The binder covers a surface near the start of the target chain, where a short strand with an exposed edge lies beside a tyrosine-bearing helix and neighboring loops. The target is a NAC domain-containing protein from Rosoideae, possibly a single domain of it.

Target sequence: MELGYPVGVRFHPLDHELVAYYLHKRAVMGDQFRPNVVSDCPDFYGEKEPWVIWDMYGGGGGESNKVEALYFFAHRKKLNPTAKRFDRKVGSGTWSGESSKEVYNTSTTTHGKSVVIGISRHFRYEGGCDSHHNGAWLMQEYQMTENDTTVLCTLRKNSRKLPPPTTPTANVIKER

Starting minibinder, 64 residues: GDEEKLRALMDLGSRMLAGFARHRGADRPSRADWDQVIFIFEHHMDIEDPAVGRRFLAELKRLA

This is the structural model for those sequences.
């Protein structure tokens, strides 16, 4: 069941909070840790397209309740039983990796002891059959350093629109 | 208005409490469940209307 937020209320944790609180609690308590602010989406890496997931979990809640991001517990899948890499297929496309960074136990690395507690990876939806959605969806995947299958995924729209179609006249004049 | 926003927040808080209680196999929230919900609202939520936010948190803490 999706969690509806009242107007003017947003769930906005920092990276280290997502790992140290939400993923940690999920790893310890399993499926019994069900904070309404993070949804279970066991088929997040599956047949549903990102915009279908978005609409199912309340991202399309109309003009009065604008959601910046949705948050999910999910499980990664290996490409095959012996692979070291994970299958990030989603609908007709894939989550294509853009960057990764370490997540520390504090909001900055300058506060006393800094310990790596997880990894954050950024992805963009690519290679889907519906070309106007390619590049239009962003995903951030969080993992704990010692647990490589249980993840927390964020889903959001890319605020940058797809590039307009190139026309020879307009493009030549503007760009040169 | 303010009263509608507060009611919506209290409904959200109640659903979160029920969820935490269910994971423990309980039919009502414990003090630890209340502390977790209050912690999430204090640290991980942004409530745009600060007067409503203060009233909401005060009510949660009173009920805990």
């Amino acid at each position: 069941m999706e969690l509806g937020y009242p107007v003017g209320v947003r769930f906005h944790p920092l990276d280290h909070e997502l790992v140290a609180y939400y993923l940690h609690k999920r790893a310890v308590m399993g499926d019994q840790f069900r904070p309404n602010v993070v949804s279970d989406c066991p088929d997040f890496y599956g047949e549903k397209e990102p915009w279908v997931i978005w609409d199912m979990y309340g991202g399309g809640g109309g003009e009065s309740n604008k959601v910046e991001a949705l948050y999910f517990f999910a499980h990664r899948k290996k490409l095959n039983p012996t692979a070291k890499r994970f299958d990030r297929k989603v609908g007709s496309g894939t989550w294509s990796g853009e960057s990764s960074k370490e997540v520390y136990n504090t909001s900055t690395t300058t506060h006393g002891k800094s310990v790596v507690i997880g990894i954050s990876r950024h992805f963009r939806y690519e290679g889907g059959c519906d070309s106007h959605h390619n590049g239009a969806w962003l995903m951030q995947e969080y993992q704990m350093t010692e647990n490589d299958t249980t993840v927390l995924c964020t889903l959001r729209k890319n605020s940058r629109k797809l590039p307009p179609p190139t026309t020879p006249t307009a493009n030549v004049i503007k760009e040169r | 208005g303010d009263e509608e926003k507060l009611r919506a927040l209290m409904d959200l808080g109640s659903r979160m409490l029920a969820g935490f209680a269910r994971h423990r196999g309980a039919d009502r929230p414990s003090r630890a469940d209340w502390d977790q919900v209050i912690f999430i609202f204090e640290h991980h939520m942004d409530i745009e209307d600060p007067a409503v936010g203060r009233r909401f948190l005060a009510e949660l803490k009173r009920l805990a």

Binder residues 44 to 48 run along the target strand, making backbone hydrogen bonds to Gly8, Arg10 and His12. The binder's first helix reaches the target loops around Pro6 and Pro35, and its second meets target Tyr21. All structures and binding outcomes here are computed, not measured. Each mutant is built on and compared with the template, the best design so far.

## Mutant 1

Methionine 16 to asparagine with histidine 44 to tyrosine gives a large predicted loss. In the template, His44 nestles among target Phe11, Pro13, Glu17, Tyr21 and Tyr22 and hydrogen bonds to Tyr22, while Met16 only grazes the target. Tyrosine may be too large for that niche, but the mutant cannot be placed reliably, so the cause is uncertain.

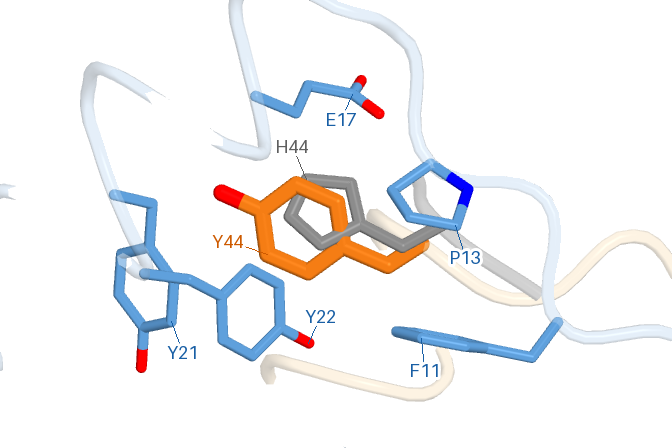
Histidine 44 (old side chain, gray) to tyrosine (new, orange), with target Phe11, Pro13, Glu17, Tyr21 and Tyr22 in blue. The close-ups each come from a single predicted structure, whose polar contacts are dashed; the text follows the consensus of the predictions, so the two can differ.

## Mutant 2

Predicted affinity falls with histidine 23 to leucine and aspartate 46 to glutamate. Position 23 shifts from target Gln32 to Arg34. The longer Glu46 keeps the salt bridge to target Arg10 but loses the hydrogen bond to His12. Either mutation could be responsible.

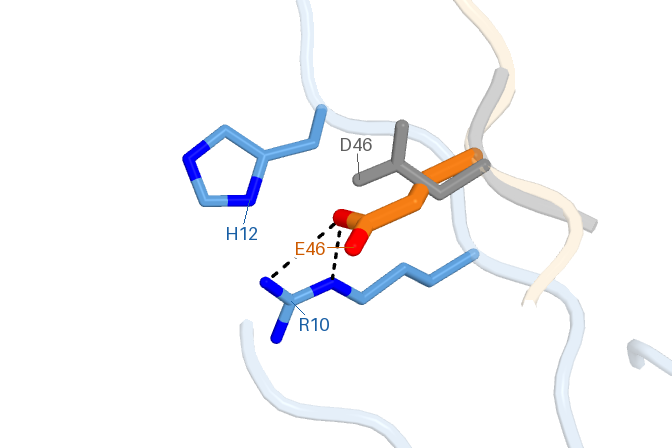
Aspartate 46 to glutamate, beside target Arg10 and His12.

## Mutant 3

Leucine 12 to phenylalanine with aspartate 46 to asparagine is predicted to be tolerated, though without a gain the template stays. Phe12 remains on target Tyr5 and trades Leu3 for Pro6. Neutral Asn46 keeps only the backbone bond to target Arg10, suggesting that the salt bridge is dispensable or its loss is offset.

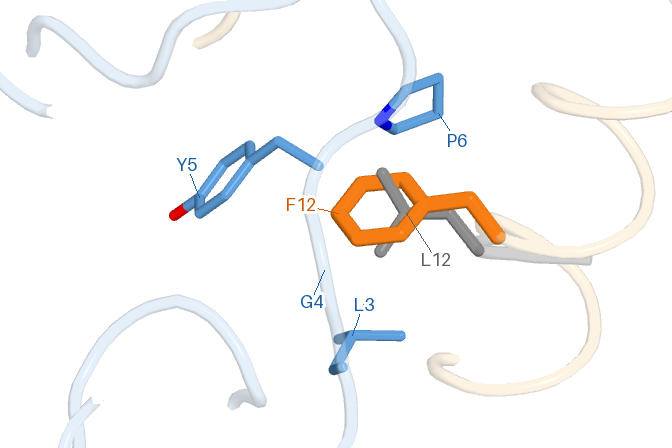
Leucine 12 to phenylalanine, near target Leu3, Tyr5 and Pro6.

## Mutant 4

Changing isoleucine 40 to tyrosine and aspartate 46 to phenylalanine is predicted to be severely damaging. The template's Ile40 rests on target Tyr21, and its Asp46 makes polar contacts with target Arg10 and His12. Large rings might crowd either site, but there is no trustworthy model of this complex to check.

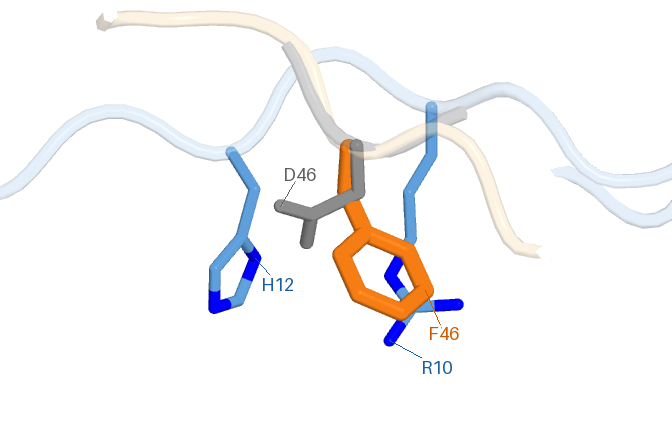
Aspartate 46 to phenylalanine, with target Arg10 and His12.

## Mutant 5

Histidine 23 to tyrosine plus isoleucine 47 to tryptophan is predicted to diminish binding. The larger side chains keep their target partners, Gln32 and Val9 respectively, and other binder residues add packing. The contacts do not explain the loss.

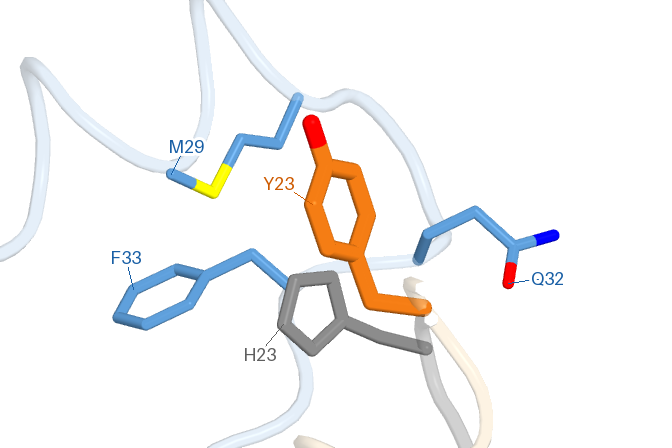
Histidine 23 to tyrosine, near target Met29, Gln32 and Phe33.

## Mutant 6

A large predicted loss follows alanine 8 to glutamine and isoleucine 47 to threonine. Gln8 still meets target Pro6 and Thr47 still meets target Val9, but binder Asp46 loses its salt bridge. Both mutations bring polar groups to nonpolar partners, which may cost hydration without repaying it in hydrogen bonds.

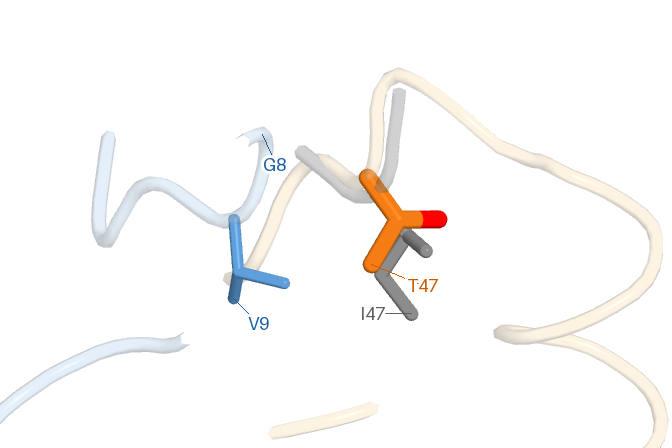
Isoleucine 47 to threonine, beside target Gly8 and Val9.

## Mutant 7

With methionine 16 to arginine and methionine 45 to leucine, predicted affinity holds steady. Where Met16 made little contact, Arg16 hydrogen bonds to target Leu3, Tyr5 and Asn36. Leu45 keeps target Tyr5 and Phe11 and adds Val9. However, binder Leu12 leaves target Leu3 and binder Phe20 leaves target Phe33, perhaps cancelling any benefit.

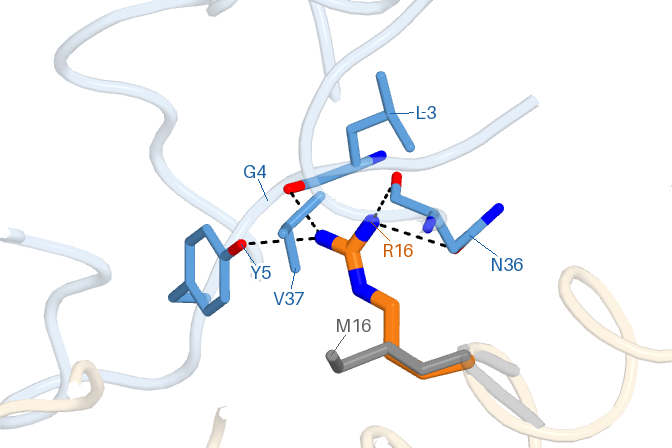
Methionine 16 to arginine near target Leu3, Tyr5 and Asn36, with the old binder overlaid on the new pose.

## Mutant 8

Arginine 15 to leucine with histidine 23 to leucine is predicted to destabilize the complex. Position 15 exchanges packing against target Leu3 for a backbone hydrogen bond to Asn36, position 23 again moves to target Arg34, and binder Phe20 loses target Phe33. Leucine may be a poor neighbor for that charged arginine, although it is not tested alone.

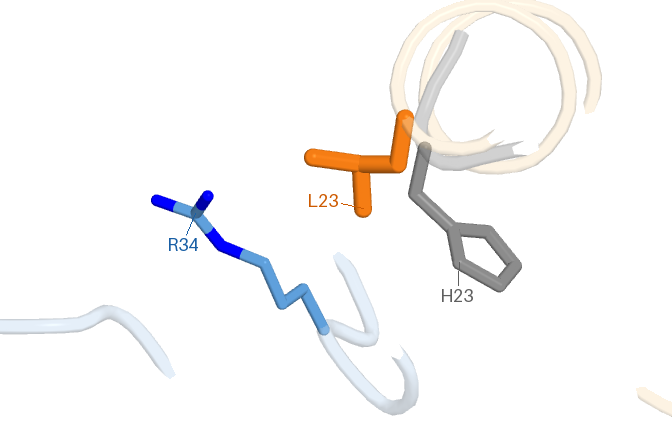
Histidine 23 to leucine beside target Arg34, with the old binder overlaid on the new pose.

## Mutant 9

Predicted affinity falls sharply on changing isoleucine 40 to alanine and aspartate 46 to glutamate. Small Ala40 gives up target Tyr21 and only brushes Tyr22. Glu46 keeps its backbone bond and lies against target Arg10 and His12 without the side-chain bonds of aspartate. Weakening both sites together may explain the size of the drop.

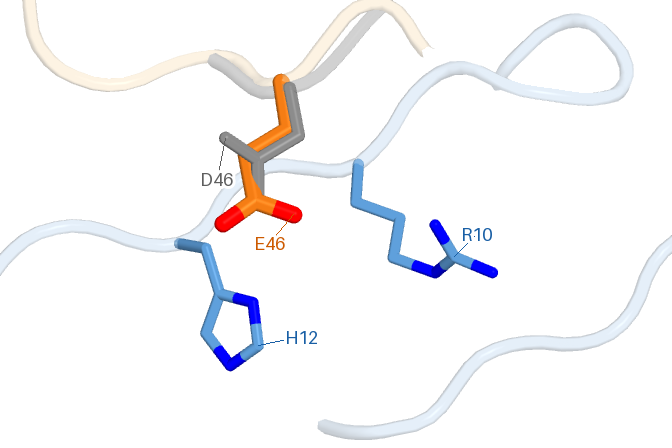
Aspartate 46 to glutamate, with target Arg10 and His12.

## Mutant 10

Phenylalanine 20 to tyrosine with glutamine 36 to leucine is predicted to be neutral. Tyr20 keeps target Pro35, leaves Phe33 and hydrogen bonds to Asn36, while binder position 36 stays marginal. New hydrogen bonds may gain little when they merely replace bonds to water.

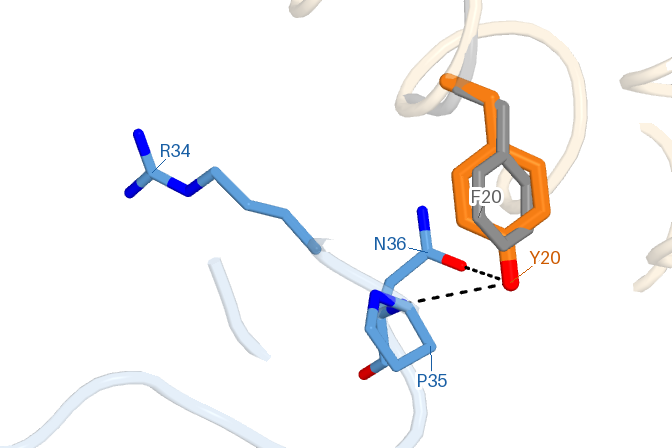
Phenylalanine 20 to tyrosine near target Arg34, Pro35 and Asn36, with the old binder overlaid on the new pose.

## Mutant 11

Phenylalanine 39 to histidine with methionine 45 to phenylalanine brings a predicted gain, and this mutant becomes the template. His39 sits against target Tyr21, as Phe39 did. Phe45 retains target Tyr5 and Phe11 and extends to Val9, Arg10 and Val37. A broad, rigid ring plausibly fills this largely hydrophobic patch better than flexible methionine, though the gain belongs to the pair.

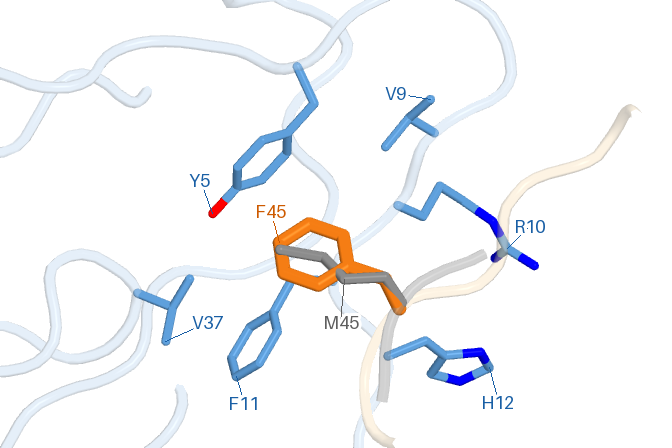
Methionine 45 to phenylalanine, among target Tyr5, Val9, Arg10, Phe11 and Val37.

## Mutant 12

On the new template, phenylalanine 20 to leucine with isoleucine 40 to alanine is predicted to be tolerated. Position 20 loses its close contact with target Phe33 and Pro35, as does position 40 with target Tyr21 and Tyr22. Ala40 accompanied a large predicted loss in mutant 9, so its cost may depend on context, which here includes binder Phe45 and Asp46.

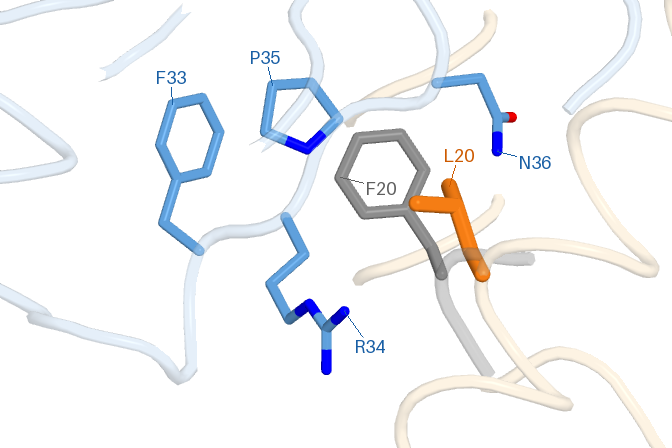
Phenylalanine 20 to leucine, along target Phe33 to Asn36.

## Mutant 13

Alanine 8 to phenylalanine and glutamate 48 to arginine leave predicted affinity about level. Phe8 reaches beyond target Pro6 to Met1 and Tyr5, but binder Leu9 and Leu12 lose packing, a possible trade-off. Arg48 preserves the bond to target Gly8, a backbone interaction that needs no particular charge.

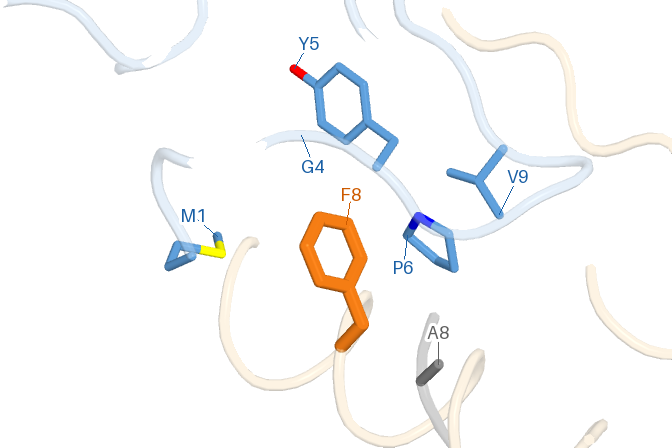
Alanine 8 to phenylalanine, near target Met1, Tyr5 and Pro6.

## Mutant 14

Little change is predicted for phenylalanine 20 to leucine with aspartate 46 to serine. Leu20 only skims the target loop around Pro35. Ser46 loses the salt bridge to target Arg10 and the bond to His12 but keeps the backbone pairing. As with asparagine, the negative charge appears optional.

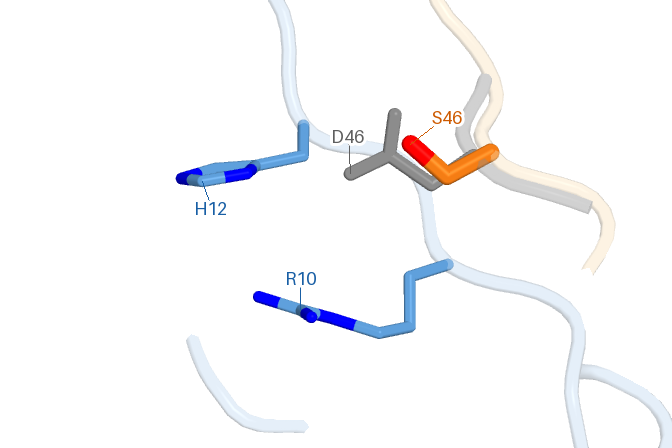
Aspartate 46 to serine, beside target Arg10 and His12.

## Mutant 15

Together, histidine 39 to lysine and isoleucine 40 to methionine are predicted to diminish binding. Both positions still touch target Tyr21, and position 40 keeps Tyr22, so the contacts offer no explanation. One possibility is that these more flexible side chains cost more to hold still.

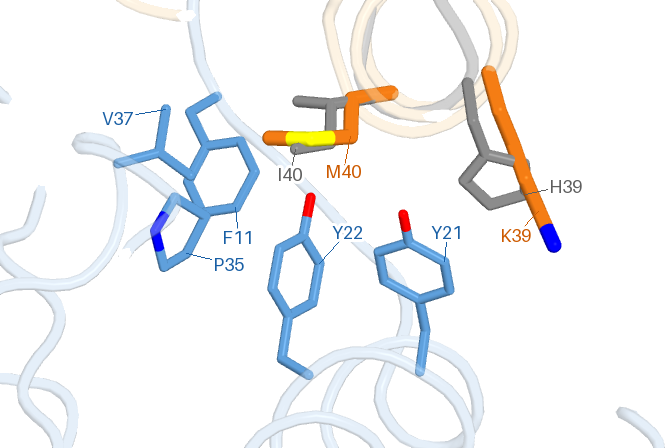
Histidine 39 to lysine and isoleucine 40 to methionine, near target Tyr21 and Tyr22.

## Mutant 16

Leucine 9 to phenylalanine with phenylalanine 45 to valine is predicted to destabilize the complex greatly. Phe9 keeps target Val9 and adds Pro6, but Val45 reaches only target Phe11. Binder Ile40 also loses target Tyr21, and binder Asp46 loses its side-chain bonds. Valine is probably too short for the patch, and the gap may unsettle its neighbors.

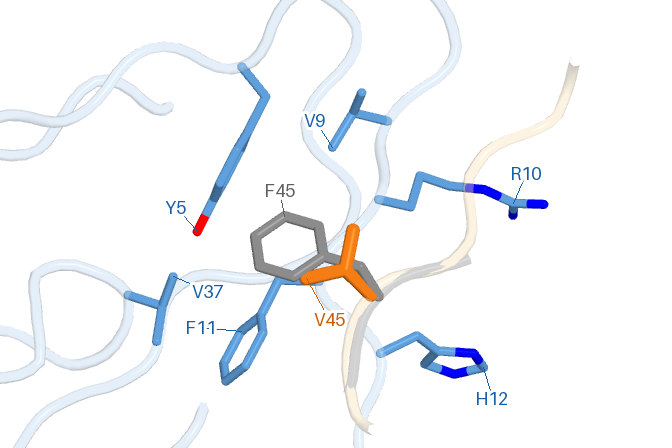
Phenylalanine 45 to valine, among target Tyr5, Val9, Arg10, Phe11 and Val37.

## Mutant 17

For isoleucine 40 to threonine with histidine 44 to methionine, the predicted loss is large. Met44 keeps histidine's neighbors and backbone bond but lacks the hydrogen bond to target Tyr22, while Thr40 loses close packing against the target tyrosines. Since alanine at 40 was tolerated in mutant 12, suspicion falls on position 44, though threonine's polarity could also matter.

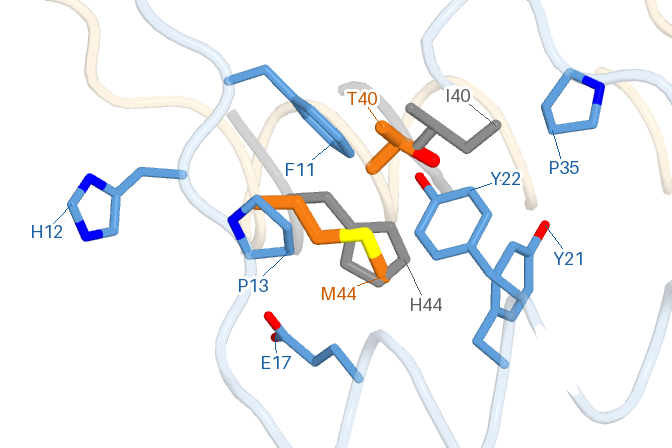
Histidine 44 to methionine and isoleucine 40 to threonine, with target Phe11, Pro13, Glu17, Tyr21 and Tyr22.

## Mutant 18

Phenylalanine 20 to leucine with histidine 23 to lysine is predicted to boost binding, and both pass into the template. His23 already leaned on target Arg34 in the preceding template, and Lys23 adds a hydrogen bond to that residue's backbone. Position 20 moves from target Phe33 and Pro35 to Asn36, while binder Gln36 and Ile40 gain target Pro35 and Val37, respectively. Earlier pairs containing Leu20 were neutral, which points to lysine's long reach and hydrogen-bonding tip, or to the combination.

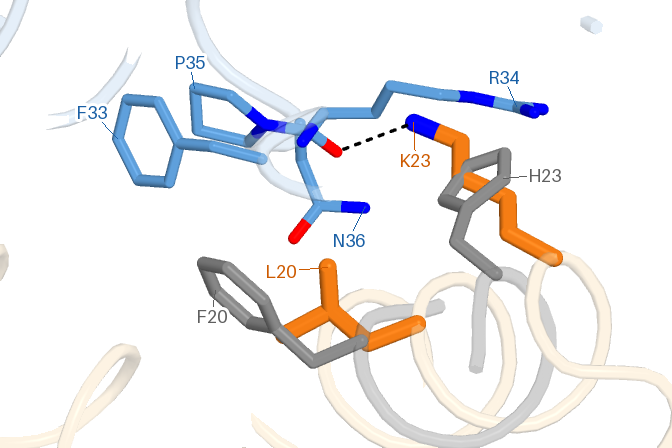
Phenylalanine 20 to leucine and histidine 23 to lysine, along target Phe33 to Asn36.

## Mutant 19

Histidine 39 to phenylalanine with glycine 53 to alanine is predicted to be tolerated, and the template is retained. Either ring at 39 lies against target Tyr21, and position 53 has no consistent target contact before or after. This reversion suggests that Phe45 supplied most of the predicted gain in mutant 11.

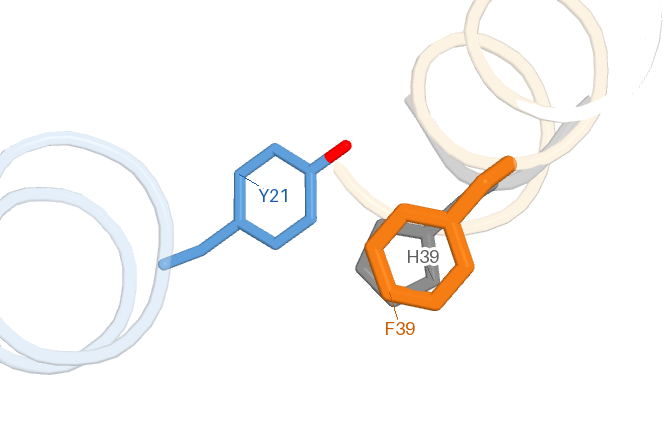
Histidine 39 to phenylalanine, beside target Tyr21.

## The resulting design

The best design overall is mutant 18, with a large predicted gain over the start. It carries phenylalanine 20 to leucine, histidine 23 to lysine, phenylalanine 39 to histidine and methionine 45 to phenylalanine, and its interface is modelled with confidence.

Final sequence: GDEEKLRALMDLGSRMLAGLARKRGADRPSRADWDQVIHIFEHHFDIEDPAVGRRFLAELKRLA

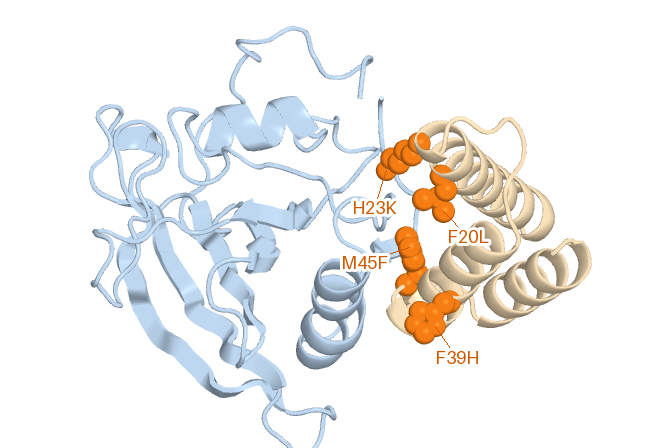
The final complex, with the target pale blue, the binder pale orange and side chains that differ from the start as orange spheres.

The predictions favor a binder that pairs its backbone with the target strand and anchors there through positions 44 and 45. Histidine at 44 offers a compact ring that can hydrogen bond to target Tyr22, and phenylalanine at 45 spans the hydrophobic surface of target Tyr5, Val9, Phe11 and Val37. Against the target loop from Arg34 to Asn36, they favor lysine at 23 together with leucine at 20. Position 39 accepts either ring tested, isoleucine is the safest choice at 40 and 47, and position 46 suits a small polar residue: aspartate, asparagine or serine.

Because the mutations came in pairs, the warnings are inferences. The predictions argue against replacing His44, shrinking position 45 to valine, putting leucine or tyrosine at 23, enlarging position 46 to glutamate or phenylalanine, and exchanging Ile47 for threonine or tryptophan.